User: The target is a DUF4440 domain-containing protein from an unclassified Ensifer.
Target sequence: MTLTAQNVLDTENARIKALVDKDIDQLEEILSPKLTYIHSNGHVDNKSQVIEKMRGGFRYAGLTRGKLHVEIYGNTAVMTGPMDVRFISANDPAETIQAMSAMVTQVWIQEENKPRMVAYQVAKTA
Starting binder: REFDVDFGVTVTENDDGSYSAIWKDGDQTYKLIKTELLSTDKNGNQKLLFTLKSEQDGSELPNEFMRRDGHIFLLPFF

Here is the predicted structure of the unmutated complex.
Amino acid sequence: MTLTAQNVLDTENARIKALVDKDIDQLEEILSPKLTYIHSNGHVDNKSQVIEKMRGGFRYAGLTRGKLHVEIYGNTAVMTGPMDVRFISANDPAETIQAMSAMVTQVWIQEENKPRMVAYQVAKTA
Amino acid sequence: REFDVDFGVTVTENDDGSYSAIWKDGDQTYKLIKTELLSTDKNGNQKLLFTLKSEQDGSELPNEFMRRDGHIFLLPFF
């Protein structure tokens, strides 16, 4: 399969659904074993650390993207665009919905004939 | 008083009102070295900035926490 912008966009939509559904098996398929994940506080996770956090008690109440730009460079794609996250902390008896907005850069590579996310960095917007 | 928060962070409120915290993440252990009050809203809820420092490599991570309704919550760092 040739890496296309549409394949990358479809895979990002699958990643979002997997996060909201806590579908760990799907996340394992979408994330590259070589993943570098840079959180909004600067902490850097590898794939297994990201997956372990997704097994935790916090929940996505929703995750939406705005307009995503995807640029293809052979077997690599760079995706940029906004993200709005709604989430609920573990151990919050009131289940308060919290929110964060950000701009995100993601790098995708063709691995085993499918797009996999190999880098992620998020910057909070005010 | 001790609070278990998201991602395995344990926060202790000491008798003098100060905080201690430990975060074990992989082979690293981070400990709280600095607390800053960022804001207090009209309901008395506090946003706190905890600077956690790794015992292994000395790296420092800022993490925002909310003190609300007698609980402490880690604000996510997606």
């Amino acid at each position: 399969m040739t890496l296309t912008a549409q394949n990358v966009l479809d895979t990002e939509n699958a990643r979002i659904k997997a996060l909201v559904d806590k579908d760990i098996d799907q996340l394992e398929e979408i994330l590259s074993p070589k993943l570098t994940y840079i959180h909004s506080n600067g902490h850097v996770d590898n794939k297994s650390q990201v997956i372990e956090k997704m097994r935790g008690g916090f929940r996505y109440a929703g995750l939406t993207r705005g307009k995503l730009h995807v640029e293809i460079y052979g077997n690599t794609a760079v995706m940029t665009g906004p993200m709005d996250v709604r989430f609920i902390s573990a151990n919050d008896p009131a289940e308060t919905i919290q929110a964060m907005s950000a701009m995100v850069t993601q790098v995708w590579i063709q691995e085993e004939n499918k797009p996999r996310m190999v880098a992620y960095q998020v910057a909070k917007t005010a | 008083r001790e609070f278990d928060v998201d991602f395995g962070v344990t926060v202790t409120e000491n008798d003098d009102g100060s905080y201690s915290a430990i975060w074990k993440d992989g082979d690293q252990t981070y400990k709280l070295i600095k607390t800053e009050l960022l804001s207090t809203d009209k309901n008395g809820n506090q946003k706190l900035l905890f600077t956690l420092k790794s015992e292994q490599d000395g790296s420092e991570l800022p993490n925002e926490f909310m003190r609300r309704d007698g609980h402490i919550f880690l604000l996510p760092f997606f």

Advisor: All structures and effects on binding here come from computation, not experiment.

User: The binder's loop residue F77 lies against target H39, N41 and K53, with backbone hydrogen bonds to H39 and S40. Is F77L predicted to make the binder stickier?

Advisor: No, about equally sticky. Leucine keeps the packing on H39 and N41 but loses K53 and the backbone bonds, which suggests a smaller hydrophobic side chain can serve here.

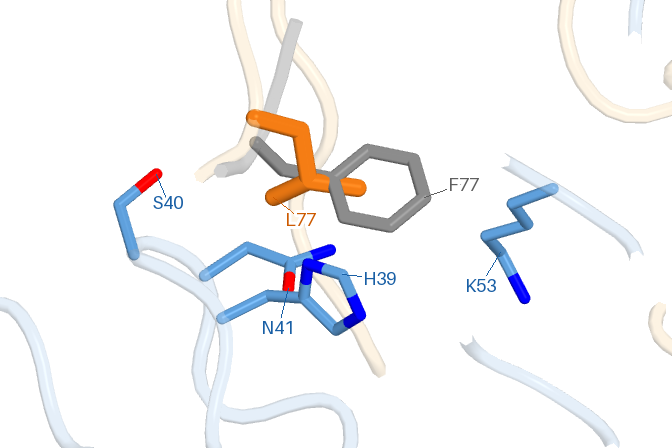
F77L beside target H39, S40, N41 and K53, with the old side chain gray, the new one orange and target residues blue. The close-ups each come from a single predicted structure, whose polar contacts are dashed; the text goes by what most predictions agree on, which may be fewer bonds.

User: D4, in the binder's first strand, grazes target N91. What is the expected affinity change for D4G?

Advisor: None to speak of. Glycine hydrogen-bonds to N91 through its backbone, and the aspartate side chain appears dispensable.

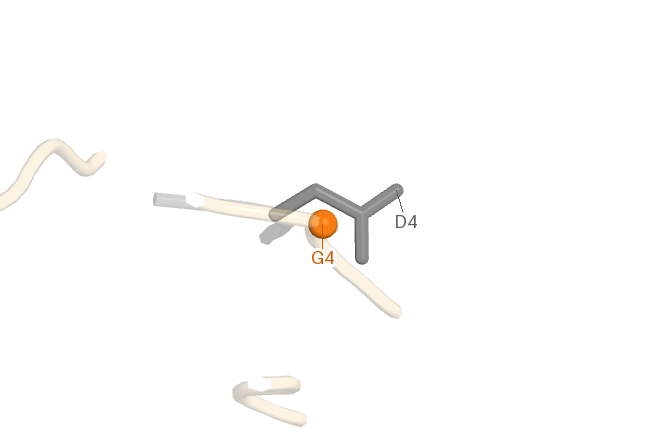
D4G, with no target residue near enough to draw.

User: Binder D25, in strand 3, hydrogen-bonds to target H43 and forms a salt bridge with K53, but sits near the negative D45. Would D25N hurt binding?

Advisor: No, the prediction shows no real effect. Asparagine keeps the H43 bond. Removing the charge ends both the attraction to K53 and the repulsion from D45, which may cancel.

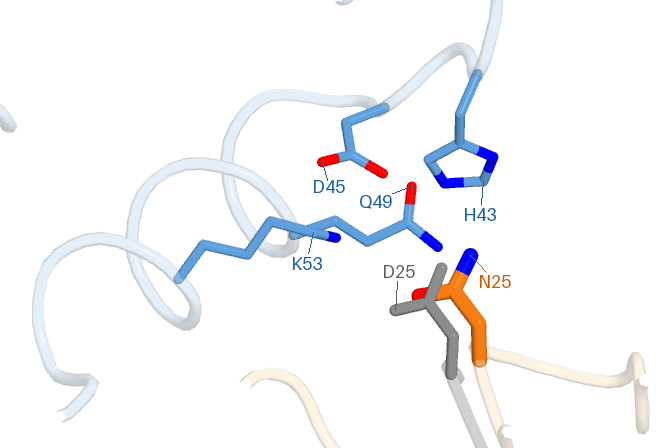
D25N with target H43, D45, Q49 and K53.

User: H71, in binder strand 7, rests on target P93. What's the predicted binding outcome of H71W?

Advisor: No meaningful shift. Tryptophan rests on the same proline, and its larger ring finds no new partner.

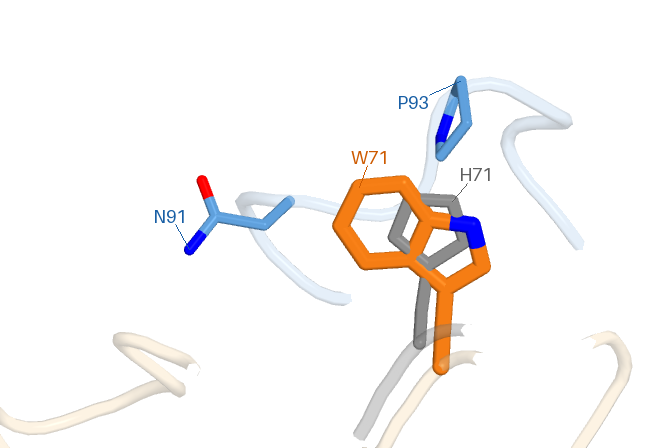
H71W near target N91 and P93.

User: Back to binder F77, against target H39, N41 and K53. Say whether F77K raises predicted binding.

Advisor: It doesn't; binding is flat. Lysine packs on H39, N41 and H43 and keeps a backbone link to S40. Its long carbon chain may substitute for the ring, although its charge lies near the positive K53.

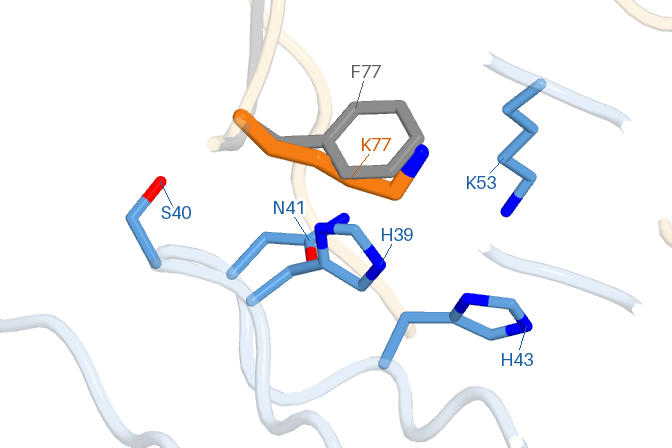
F77K among target H39, S40, N41, H43 and K53.

User: Does F77W, replacing that same ring, make the modelled binder stickier?

Advisor: Yes, stickier, and this becomes the parent sequence. Tryptophan keeps target H39, N41 and K53 and adds H43. Lysine also reaches H43, so the gain probably comes from a broad, uncharged ring covering the whole patch.

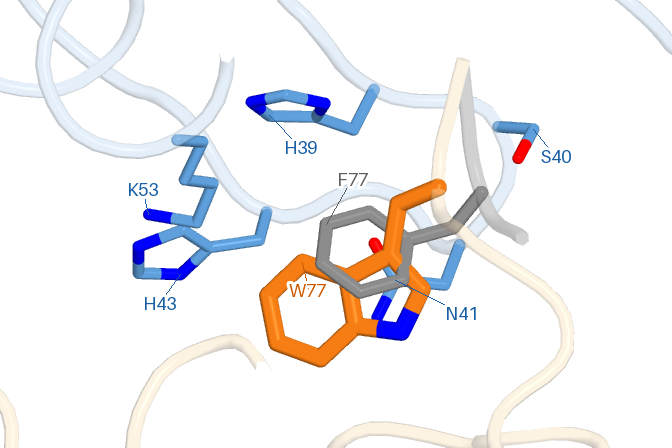
F77W among target H39, S40, N41, H43 and K53.

User: In binder strand 6, P62 contacts target N41 and E64 forms a salt bridge with K124. The terminal F78 bonds to S40 through its backbone and packs on F58, Y60, V85, F87 and M100. What affinity change is expected from P62R, E64Q and F78L together?

Advisor: A large decrease. The complex cannot be modelled reliably, so there are no new contacts to describe. Losing the proline's rigidity or the glutamate's charge could matter, but this step cannot separate the mutations.

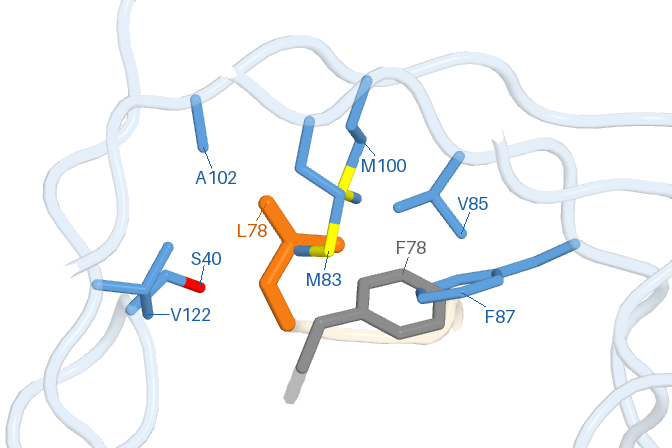
F78L with target S40, M83, V85, F87, M100, A102 and V122.

User: In the binder, F7 packs on target K53 and F58, H71 now just brushes P93, and L75 lies on F87. Would combining F7Q, H71M and L75M hurt?

Advisor: Yes, it's predicted to hurt. Q7 keeps K53 and hydrogen-bonds to its backbone, but loses F58. M71 packs on P93, while M75 only skims F87 and Q98. Reduced hydrophobic cover of the target's phenylalanines is a plausible cause, though no mutation is singled out.

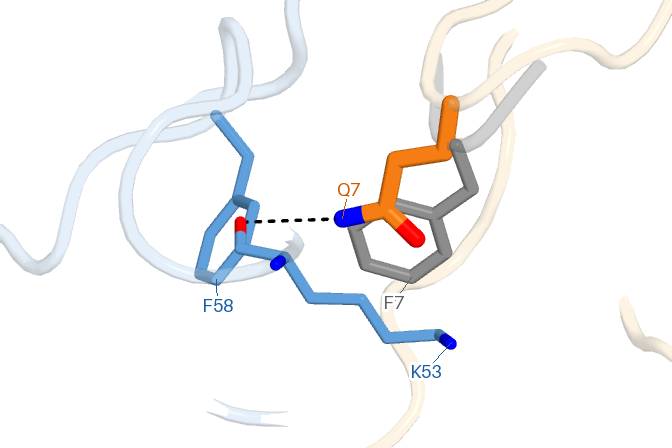
F7Q beside target K53 and F58.

User: Q28, in binder strand 4, has no lasting contact with the target. What's the computed outcome of Q28K?

Advisor: No meaningful shift. Lysine finds no steady partner either, so its charge probably has little to act on.

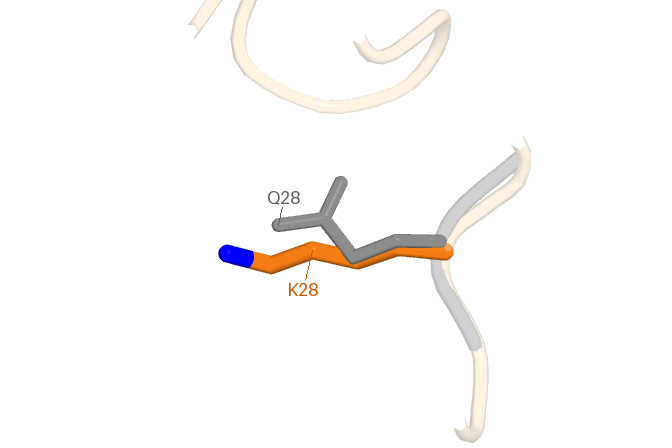
Q28K, with no target residue close enough to show.

User: N63, in binder strand 6, hydrogen-bonds to target N41. Say whether N63F raises predicted binding.

Advisor: It doesn't; binding holds level. Phenylalanine cannot make that bond and hardly meets N41, so the bond seems expendable.

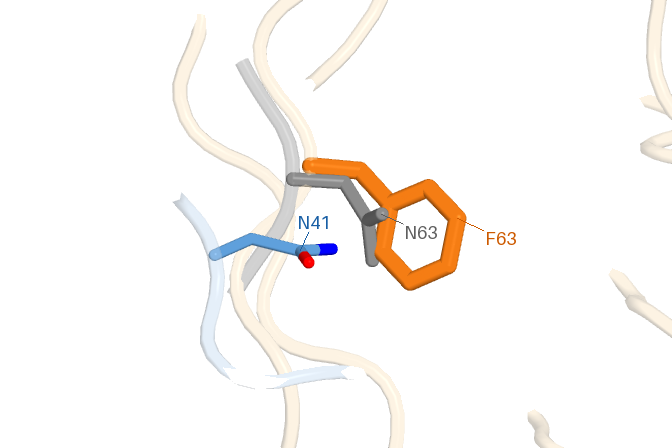
N63F next to target N41.

User: The binder's loop residue P76 sits against target F58 and F87. Is P76L predicted to be stickier?

Advisor: No, less sticky. Leucine leaves both rings and only grazes S40 and M100, while neighbouring binder L75 also loses F87. Proline restricts the backbone and probably holds this loop in shape.

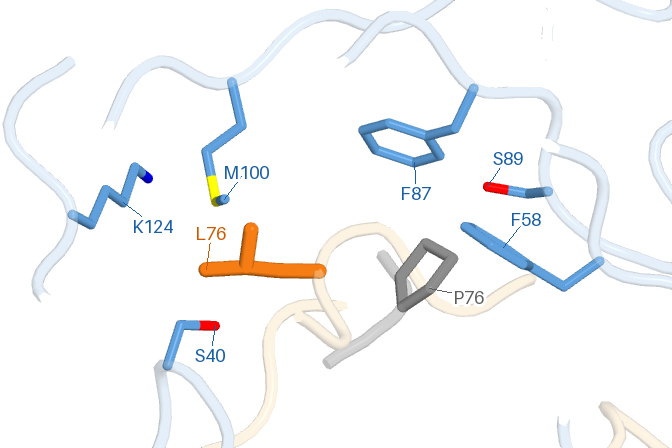
P76L with target S40, F58, F87, S89, M100 and K124.

User: In the parent sequence, D4 has a backbone bond to target N91, N63 bonds to N41, and F78 contacts S40 and the hydrophobic cluster around F87. What affinity change is expected from D4N, N63F and F78L?

Advisor: An increase, and all three carry into the parent sequence. N4 keeps the N91 bond, and F63 scarcely touches N41. L78 packs on just Y60 and F87, and its backbone bonds to Y120 instead of S40. N63F alone was neutral, which points toward the other mutations or the combination.

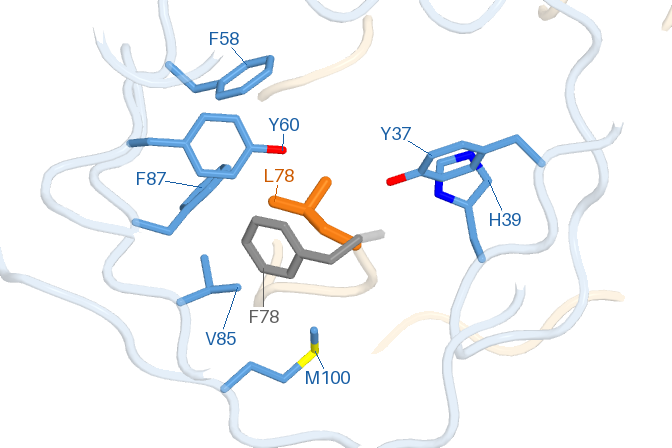
F78L with target Y37, H39, F58, Y60, V85, F87 and M100.

User: Binder L78 now touches target Y60, F87 and Y120. Would reverting it with L78F hurt?

Advisor: Yes, predicted binding falls. Phenylalanine regains S40, F58, V85 and M100 but loses the Y120 bond, and binder D6 shifts from target S89 and A90 toward G57 and F58. This isolates leucine as the better residue in this background, despite its sparser contacts. Perhaps the smaller side chain lets the binder seat better.

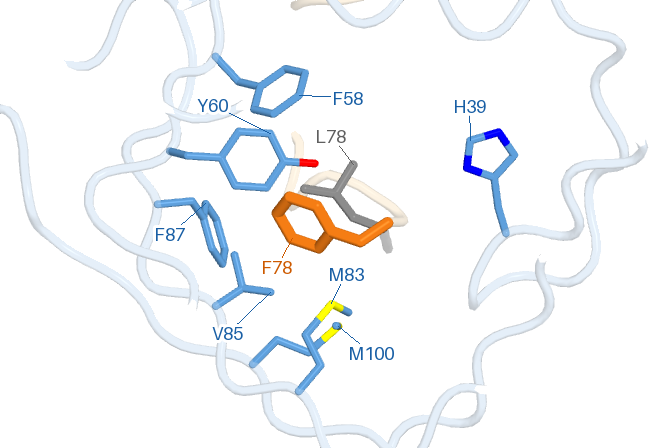
L78F with target H39, F58, Y60, M83, V85, F87 and M100.

User: Binder F7 packs on target K53, F58 and F87, while binder T40 and K42 make no steady contact. What's the predicted outcome of F7L, T40K and K42E?

Advisor: No meaningful shift. L7 keeps only K53, and the binder's K40 and E42 have no stable target partner. Each mutation may be harmless, or gains and losses may offset.

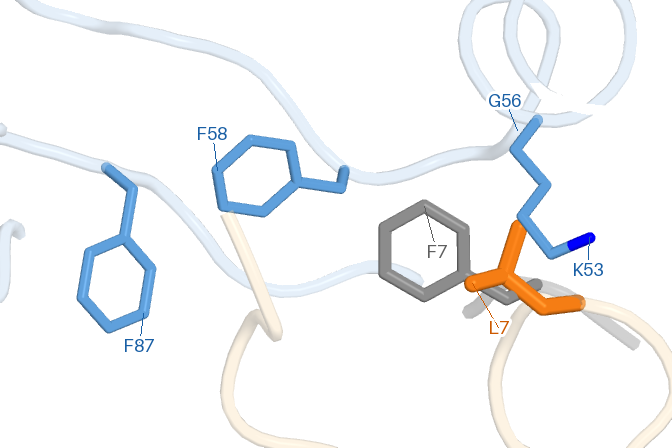
F7L with target K53, G56, F58 and F87.

User: D6, in the binder's first strand, packs on target S89 and hydrogen-bonds to it and to the A90 backbone. Say whether D6N raises predicted binding.

Advisor: It doesn't; it lowers it. Asparagine keeps only the A90 bond, and binder F7 loses target F87. The previous step lost the S89 bond without a net cost, so what matters may be the carboxylate itself, a strong hydrogen-bond acceptor that can switch partners.

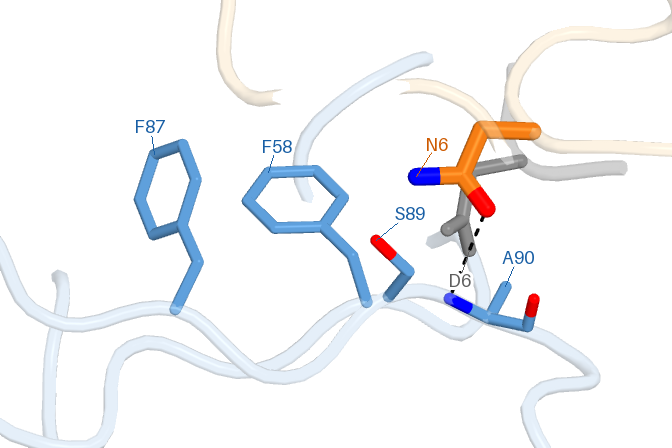
D6N with target F58, F87, S89 and A90.

User: Binder E64 forms a salt bridge with target K124. Does E64Y make the modelled binder stickier?

Advisor: No, far less sticky. Tyrosine makes no consistent contact with the target. The charge pair looks like a key anchor, which also fits the large drop in the step containing E64Q.

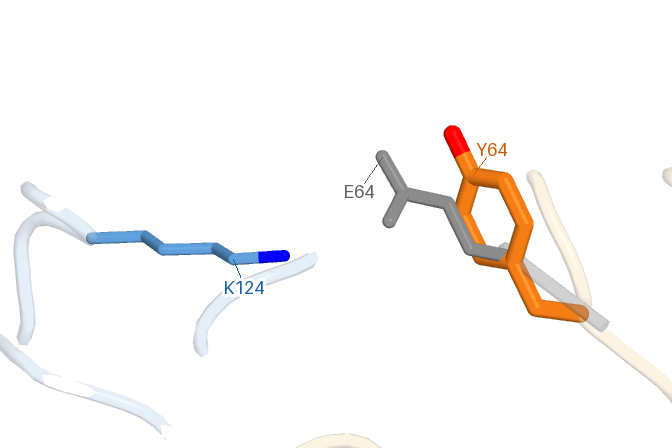
E64Y beside target K124.

User: Binder W77 covers target H39, N41, H43 and K53, with backbone bonds to S40. What is the expected affinity change for W77E?

Advisor: A decrease. Glutamate keeps H39 and N41, hydrogen-bonds to S40 and gains a salt bridge with K124, but gives up H43 and K53. The new charge pair apparently cannot replace the ring's broad packing.

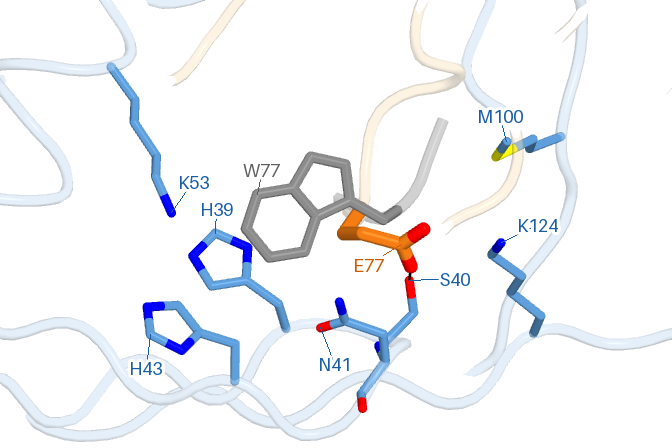
W77E with target H39, S40, N41, H43, K53, M100 and K124.

User: T40, in binder strand 4, has no steady target contact. Would T40K alone hurt?

Advisor: No, it's predicted to help, and it joins the parent sequence. Lysine makes no steady contact either. Elsewhere, binder R68 gains a hydrogen bond to target Q98, F73 packs on S89, and L78 moves from Y60 and F87 to M54. The contacts don't explain how the mutation helps. Its neutral result alongside F7L and K42E suggests that one or both of those offset it.

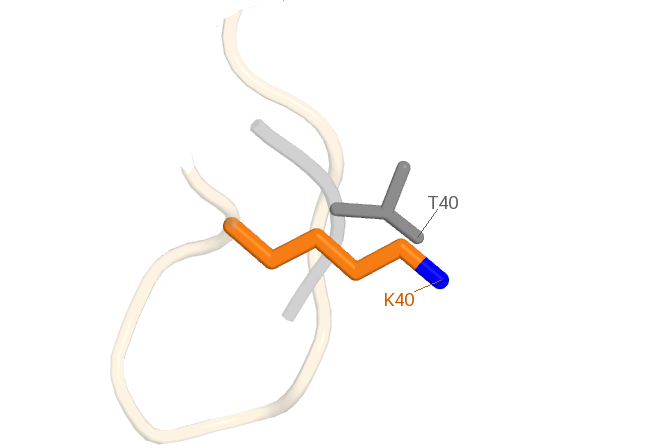
T40K, with no target residue within drawing range.

User: Which design is best overall?

Advisor: The one carrying D4N, T40K, N63F, F77W and F78L, which is predicted to bind far better than the start.
Final sequence: REFNVDFGVTVTENDDGSYSAIWKDGDQTYKLIKTELLSKDKNGNQKLLFTLKSEQDGSELPFEFMRRDGHIFLLPWL

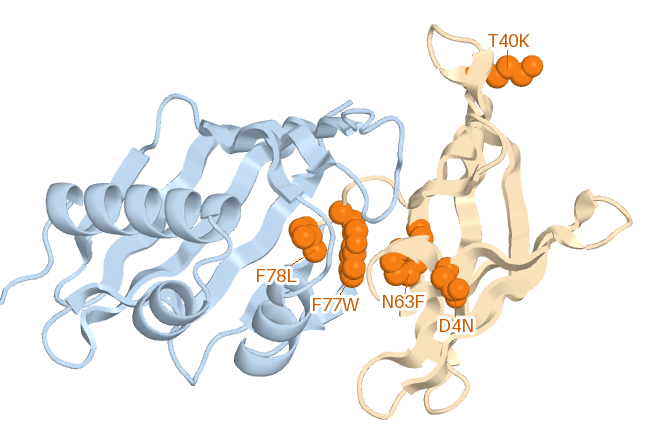
The final complex, with the target pale blue, the binder pale orange and the side chains changed from the start as orange spheres.

User: What does this target want from a binder?

Advisor: The predictions favor a closely fitted C-terminal loop: proline at binder position 76 against target F87 and M100, tryptophan at 77 across H39, N41, H43 and K53, and leucine at 78 near M54 and F58. They also favor two acidic binder residues, E64 paired with target K124 and D6 bonding to S89 and A90. Lysine at binder position 40 helps for unclear reasons.

Binder F7 on target K53, F58 and F87 seems worth keeping, though it was never changed alone. Binder R68 pairs with target D92 but is untested. Binder positions 4, 25, 28, 63 and 71 tolerate the single mutations tried.

The predictions argue against tyrosine at 64, asparagine at 6, leucine at 76, glutamate at 77 and a return to phenylalanine at 78, where more contact does not bring stronger computed binding.